A binder for this site on the copper chaperone from Armatimonadota bacterium faced a mixed chemical problem. A tryptophan and a tyrosine lay beside a helix crowded with both positive and negative charges, and the nearby strands carried further acidic side chains.

The target sequence was: MAVVVFDVPGVRYWSDRDRVERALLDLGAQPEVDVLAPEHRVIVRYDPRRVTAAELAARLVGAGYPPASMAVEGEAVR

The starting binder was an antibody Fv: VH: EVQLQESGPSLVKPSQTLSLTCSVTGDSARRMKWSWIRKFPGNKLEYMGYIDPSGDATYHPSLKSRISITRDTSKNQHYLQLSSVTTEDTATYYCANVRLDYWGEGTLVTVSA VL: DIVLTQSPATLSVTPGDSVSLSCRASQSVRDALHWYQQKSHESPRLLIKYADELESGIPSRFSGSGSGTDFTLSINSVETEDFGMYFCQQFHTFPSTFGGGTKLEIK

Predicted complex (target, then binder):
Amino acid sequence: MAVVVFDVPGVRYWSDRDRVERALLDLGAQPEVDVLAPEHRVIVRYDPRRVTAAELAARLVGAGYPPASMAVEGEAVR
Amino acid sequence: EVQLQESGPSLVKPSQTLSLTCSVTGDSARRMKWSWIRKFPGNKLEYMGYIDPSGDATYHPSLKSRISITRDTSKNQHYLQLSSVTTEDTATYYCANVRLDYWGEGTLVTVSA
Amino acid sequence: DIVLTQSPATLSVTPGDSVSLSCRASQSVRDALHWYQQKSHESPRLLIKYADELESGIPSRFSGSGSGTDFTLSINSVETEDFGMYFCQQFHTFPSTFGGGTKLEIK
């Protein structure tokens, strides 16, 4: 499992959490999504063999939540 | 498909702690966020709070000092505790997912001396 | 907190009538509004998501419209099983809040 952290300025309201989760969970890889609306952050834990961080970013863009930056964190958390 | 069922005592005395259990069955339950809602006499609904898969809970500000929502993933259960109850806490209590498309049957809790 | 005001409080109709139920928010909730039906002794049932998206399994006589602060639930040709309470819910900001409800009853 890998972790990517997106800075997403468009995530501001409680409802943005739901929209982001819907957009990312529609991927067949079933990533684990955590949305921190006060901090404008989307944290995704995913299987890098099934989906890439770039594909996750593209899905956020397509949903109207373009990230300002992303940071792919190291190896999967135990 | 997800099914939810509330359980706990139907009568609680003032100043005690109200404790309810929500039992969840069905697919994908461990990744869901779970919420508690209550319906007062007179058809007023209140969203009490929710708990995410990691165990972090978020509460309605008016309840924050006396509410606790917890979960036990191994049992597919989550719990509501509401301390220092008064008769104004008399309501039907529902558990649901955070999106409110799955609801339990509800359990009436009466707070009376 | 965002206040949702539903009107009318009670709506008395004959089966076959078409009706509209109003929900007005104290500030914009964009499209983050759901509609629910609750019959006596039952749990709420989700009817409409995101102001206008019909929930799977809900009859097409139900529809929703609106955005921002003014929302409408419409029922074309009310059937006898439609009588009960109707609630709107905003999930734009936390805490999520509900309207006071509209009772749909037989005339």

Nothing was tested in an assay; every structure and every effect on binding was predicted by a model. H: and L: mark the binder's heavy and light chains, each numbered sequentially rather than by an antibody scheme, and residues without a prefix belong to the target.

The first variant, L:Phe94 to Ile in CDR-L3, was predicted to lower affinity. Both side chains rested against Trp14, so the contact itself survived. A branched aliphatic group probably matched the flat indole less well than an aromatic ring did, and L:Phe94 stayed.

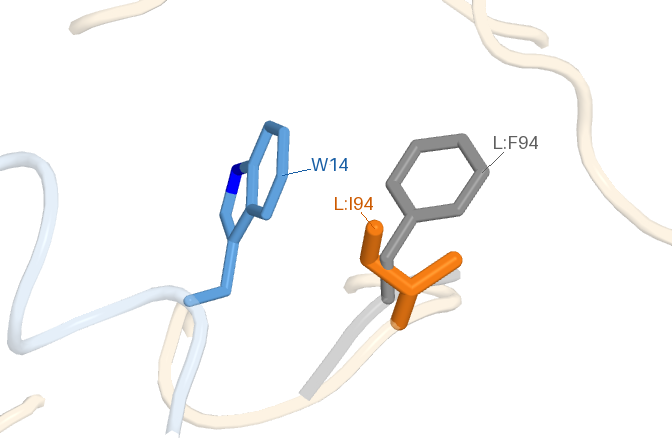
L:Phe94 to Ile beside Trp14, with the old side chain in gray, the new one in orange and the target in blue. In every panel, a dashed line is a polar contact in that particular model; only those that persist from model to model count as bonds in the text.

With L:Phe94 to Leu, the hold on the target was expected to weaken. Leucine also reached Trp14, while L:Thr93 picked up Tyr13 and H:Asp52 no longer sat near the like charge of Asp34. Those changes apparently could not make up for the missing ring, and the swap was dropped.

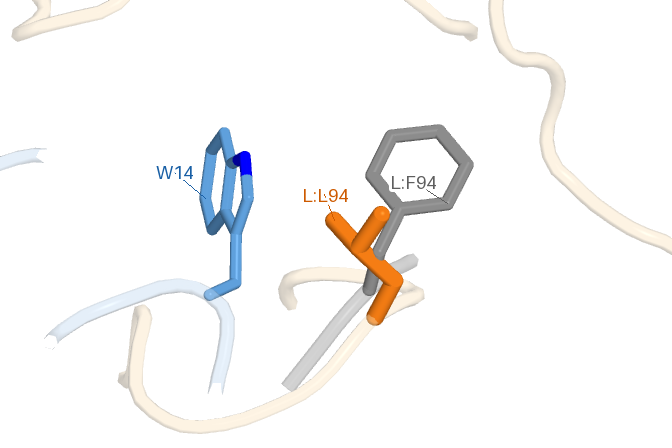
L:Phe94 to Leu, shown with Trp14.

For L:Phe91 to Trp, also in CDR-L3, predicted binding went down. Phenylalanine had touched Trp14 and Ser15, with a hydrogen bond joining its backbone to that of Ser15. Tryptophan kept only Trp14, and H:Tyr50 lost its own contact with that residue, suggesting that the larger ring disturbed a close fit.

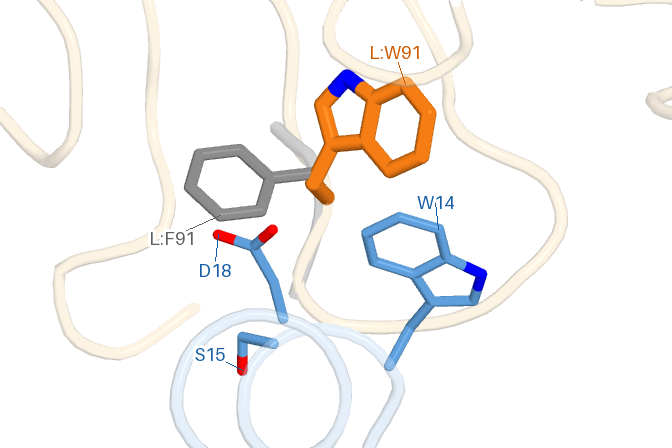
L:Phe91 to Trp among Trp14, Ser15 and Asp18.

After L:Asp31 to Ile in CDR-L1, modelled binding was far worse than that of the starting design, still the best design so far. The aspartate had formed a salt bridge with Arg19, which a hydrocarbon side chain cannot do. Losing it was a plausible cause, but the variant could not be placed reliably on the target, so its contacts remained unknown.

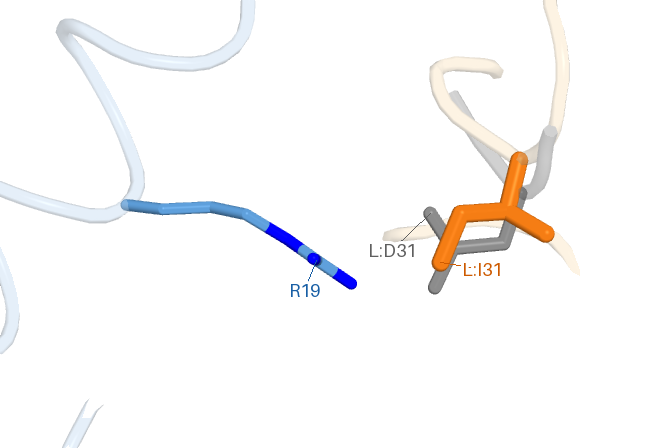
L:Asp31 to Ile, shown with Arg19.

Once H:Tyr50 to Asp was introduced in CDR-H2, the computed interaction weakened. Tyrosine had lain against Trp14, whereas the short aspartate hardly reached it. Trading a broad ring for a small charged group likely left the indole less well covered.

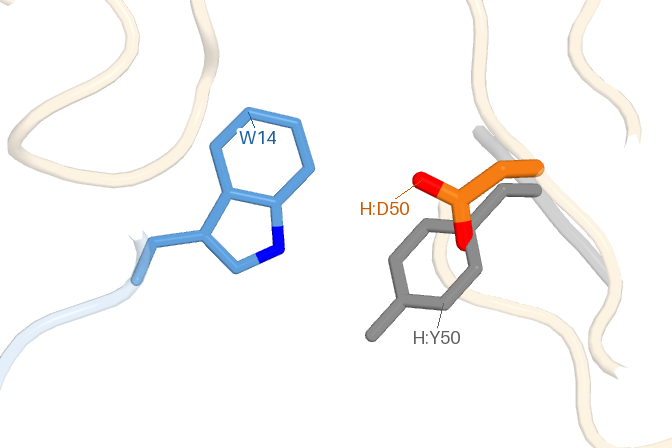
H:Tyr50 to Asp, shown with Trp14.

The variant L:Tyr50 to Gln, in CDR-L2, was predicted to reduce affinity. This tyrosine had done double duty, hydrogen bonding to Asp18 while lying against Arg19 and Arg22. Glutamine offered only a hydrogen bond to Arg22, apparently a poor exchange.

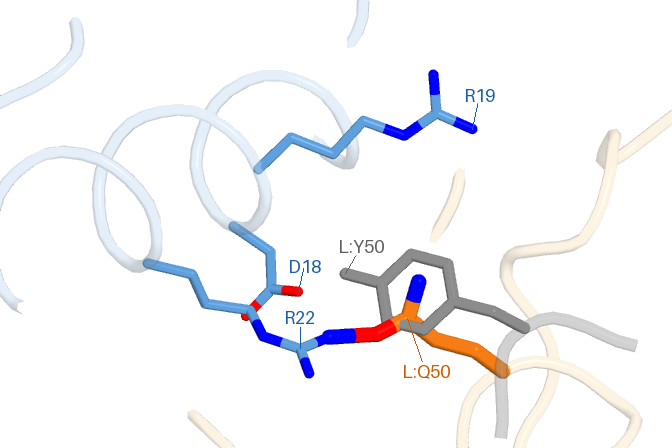
L:Tyr50 to Gln with Asp18, Arg19 and Arg22.

When H:Arg31 to Leu was applied in CDR-H1, binding was expected to stay about the same. The side chain's contact shifted from Glu32 to Gln30. Elsewhere, the like-charge approach of H:Asp52 to Asp34 disappeared, but so did the salt bridge from L:Glu53 to Arg22. These effects may have cancelled, and the starting design was retained.

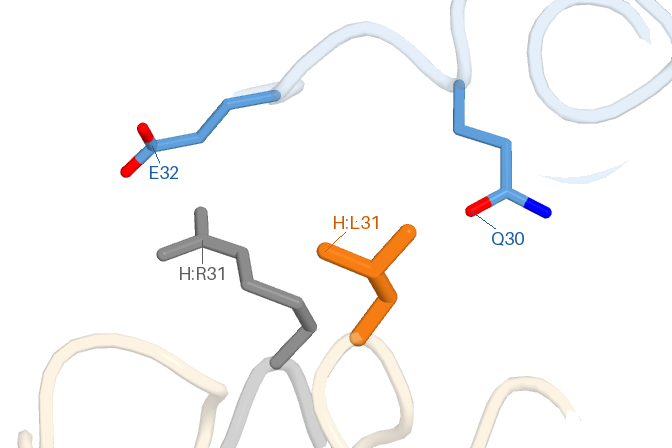
H:Arg31 to Leu with Gln30 and Glu32.

For L:His92 to Phe in CDR-L3, predicted binding moved upward. Like histidine, phenylalanine leaned on Tyr13 and made backbone hydrogen bonds to the backbone of Trp14 and Ser15. It gave up a further hydrogen bond to Ser15, and in this model L:Tyr50 slipped off Arg22. The contacts alone did not explain the gain, though a less polar ring may have suited Tyr13 better. This variant became the best design so far.

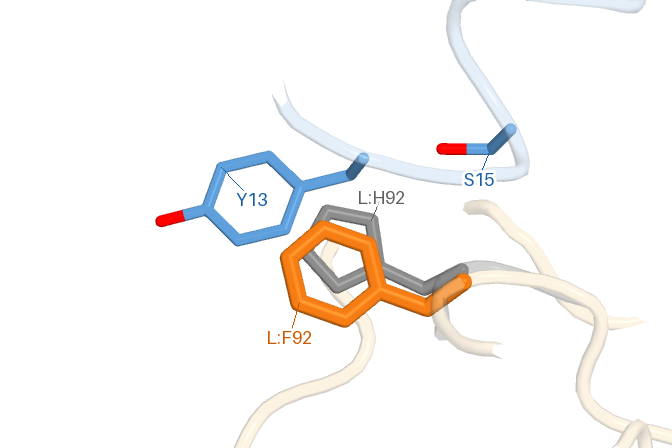
L:His92 to Phe with Tyr13 and Ser15.

With H:Val98 to Ile added in CDR-H3, modelled binding was better than that of the best design so far. Both residues touched Trp14 and Arg17. Isoleucine keeps valine's branching and adds a carbon, so it may have filled the same space more snugly. The swap was carried forward alongside L:Phe92.

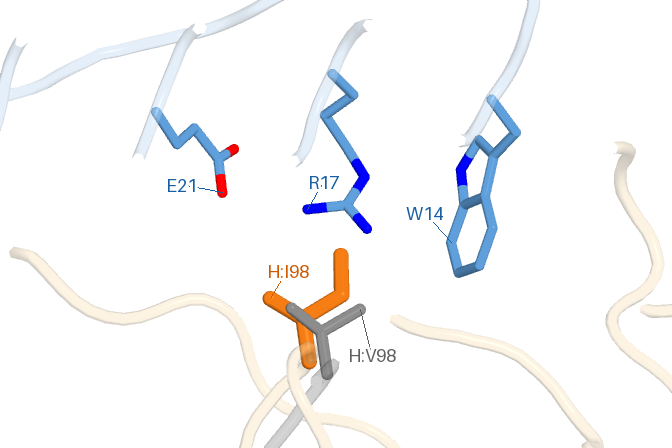
H:Val98 to Ile among Trp14, Arg17 and Glu21.

Once L:Tyr50 to Arg was introduced, the predicted interaction weakened. Arginine turned the hydrogen bond with Asp18 into a salt bridge and still touched Arg19, while L:Phe91 gained contact with Asp18. However, it also brought a positive charge close to Arg19 and Arg22. Repulsion from these neighbours, together with the lost ring, probably outweighed the new pairing.

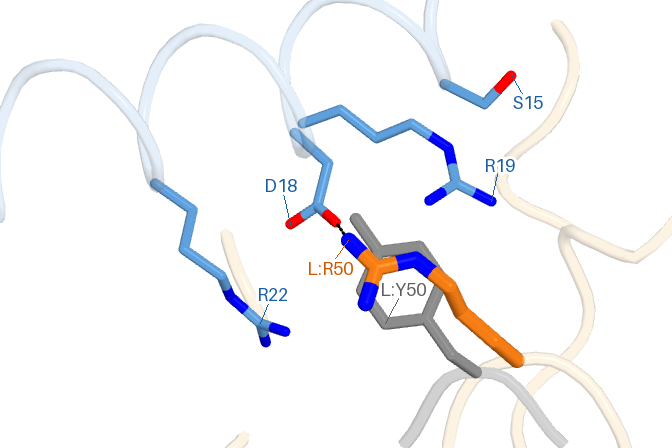
L:Tyr50 to Arg with Ser15, Asp18, Arg19 and Arg22.

The variant H:Arg30 to Lys, in CDR-H1, was predicted to preserve affinity. In the best design so far, the arginine formed a salt bridge with Glu32. Lysine found no lasting partner, although H:Arg31 settled against Gln30. The bridge therefore seemed dispensable, but with nothing gained the swap was not kept.

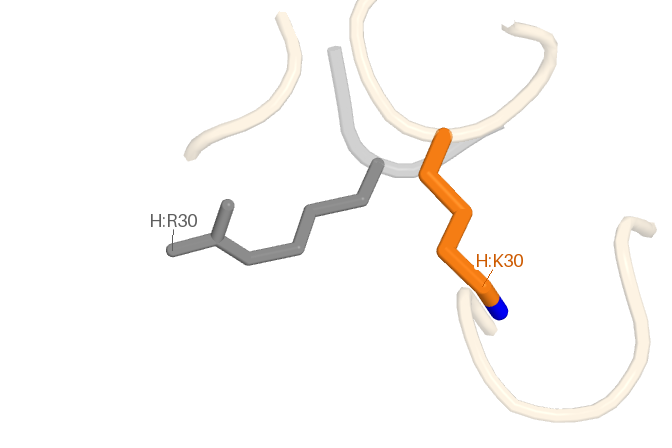
H:Arg30 to Lys, with the old binder laid onto the new pose and no target residue near enough to draw.

With L:Arg30 to Phe in CDR-L1, binding was expected to weaken. The arginine, which had bonded to Ser15 and Asp16 in the starting model, by now lay against Tyr13. Phenylalanine made no consistent contact, and a new one between L:Phe91 and Asp18 evidently did not compensate. Arginine's long, flexible reach may have been what mattered.

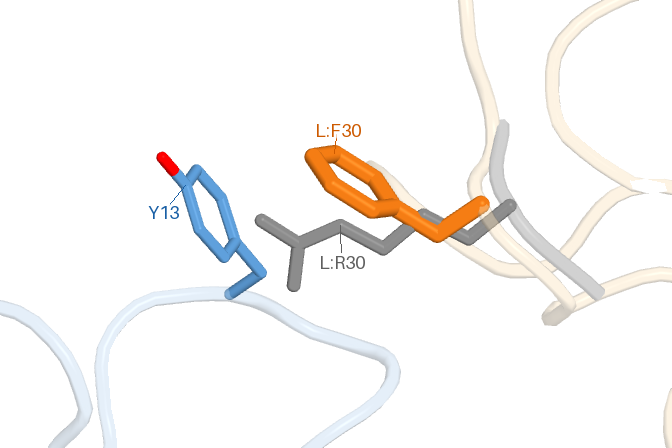
L:Arg30 to Phe, shown with Tyr13.

For L:Tyr50 to Met, the computed direction of binding was downward. Methionine stayed against Arg19 but lost the hydrogen bond to Asp18 and the contact with Arg22. The salt bridge from L:Glu53 to Arg22 went too, though L:Phe91 again reached Asp18. Taken with glutamine and arginine, this suggested that the position needed tyrosine's combination of a flat surface and an uncharged hydrogen-bonding group.

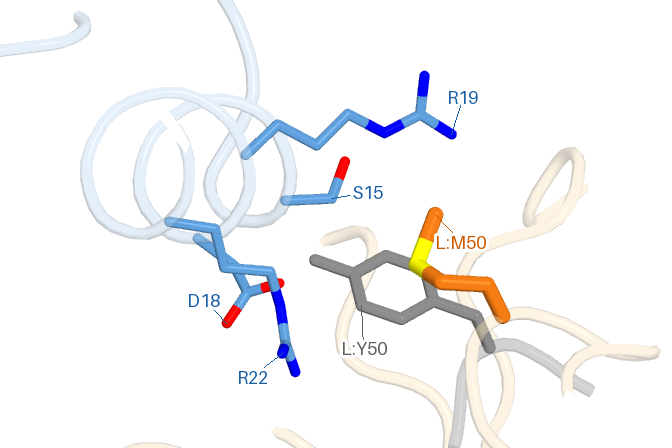
L:Tyr50 to Met with Ser15, Asp18, Arg19 and Arg22.

When H:Arg31 to Leu came up again, now alongside L:Phe92 and H:Ile98, modelled binding was on par with that of the best design so far. Arginine had only grazed Gln30 and Glu32, while leucine rested on Glu32. As before, the position seemed indifferent to the choice, and arginine stayed.

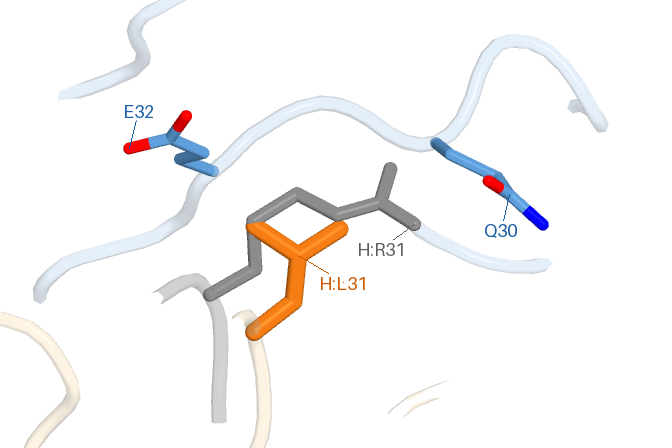
H:Arg31 to Leu, shown with Gln30 and Glu32.

Once H:Pro53 to Tyr was introduced in CDR-H2, the predicted interaction strengthened. Proline had made no stable contact, whereas tyrosine lay along the strand at Glu32, Val33 and Asp34 and formed a backbone hydrogen bond to Asp34. Nearby, H:Lys33 gained a salt bridge to Asp34, H:Asp52 came against the same residue, and H:Arg31 met Gln30. The ring probably supplied new contact surface, while removing proline freed a backbone NH for hydrogen bonding. The swap was kept.

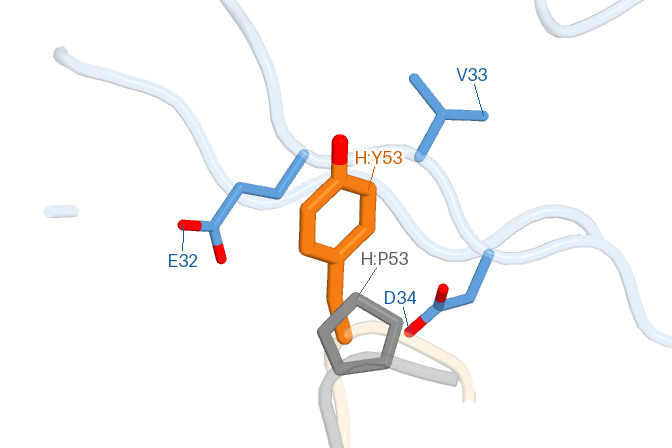
H:Pro53 to Tyr with Glu32, Val33 and Asp34.

The variant H:Asp52 to Asn, next door in CDR-H2, was predicted to leave affinity about unchanged. Asparagine kept the contact with Asp34 and removed the pairing of like charges. That relief brought no clear benefit, perhaps because H:Lys33 already offset the negative charge, and the swap was not adopted.

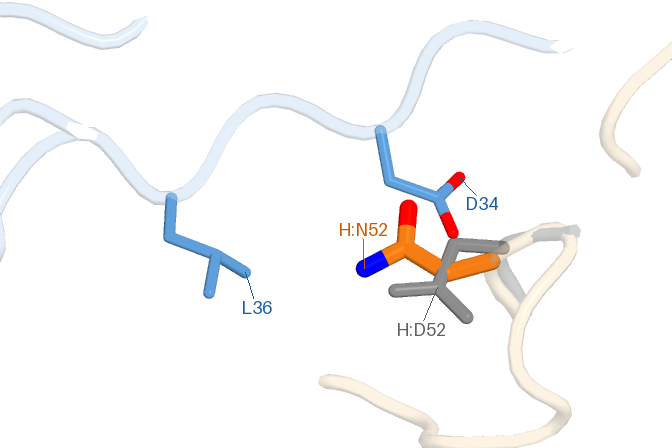
H:Asp52 to Asn with Asp34 and Leu36.

The best design overall combined L:His92 to Phe, H:Val98 to Ile and H:Pro53 to Tyr. Its interface was modelled with confidence, and its predicted binding was far better than that of the start.

Its sequence was: VH: EVQLQESGPSLVKPSQTLSLTCSVTGDSARRMKWSWIRKFPGNKLEYMGYIDYSGDATYHPSLKSRISITRDTSKNQHYLQLSSVTTEDTATYYCANIRLDYWGEGTLVTVSA VL: DIVLTQSPATLSVTPGDSVSLSCRASQSVRDALHWYQQKSHESPRLLIKYADELESGIPSRFSGSGSGTDFTLSINSVETEDFGMYFCQQFFTFPSTFGGGTKLEIK

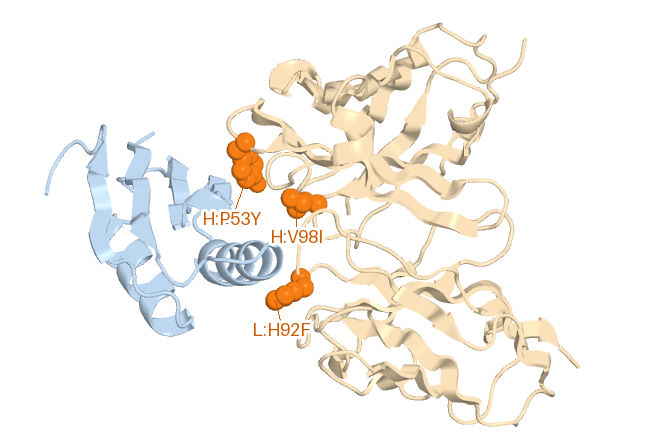
The final complex, with the target in pale blue, the binder in pale orange and the side chains that differ from the start as orange spheres.

For this target, the predictions favored a close hydrophobic fit around Trp14 and Tyr13. That meant phenylalanine at L:91, L:92 and L:94, tyrosine at H:50 and isoleucine at H:98, with the CDR-L3 backbone hydrogen bonded to Trp14 and Ser15. Along the charged helix, they favored L:Asp31 opposite Arg19 and L:Tyr50 spanning Asp18, Arg19 and Arg22. Salt bridges from H:Lys33, H:Arg99 and L:Glu53 complemented that helix, though no swap tested them. On the strand, the preference was for tyrosine over proline at H:53.

The swaps tried at H:30, H:31 and H:52 made little predicted difference. The changes to avoid were removing the rings around Trp14, enlarging L:Phe91, replacing L:Arg30 or especially L:Asp31 with a hydrophobic residue, and giving up L:Tyr50, even for a new salt bridge.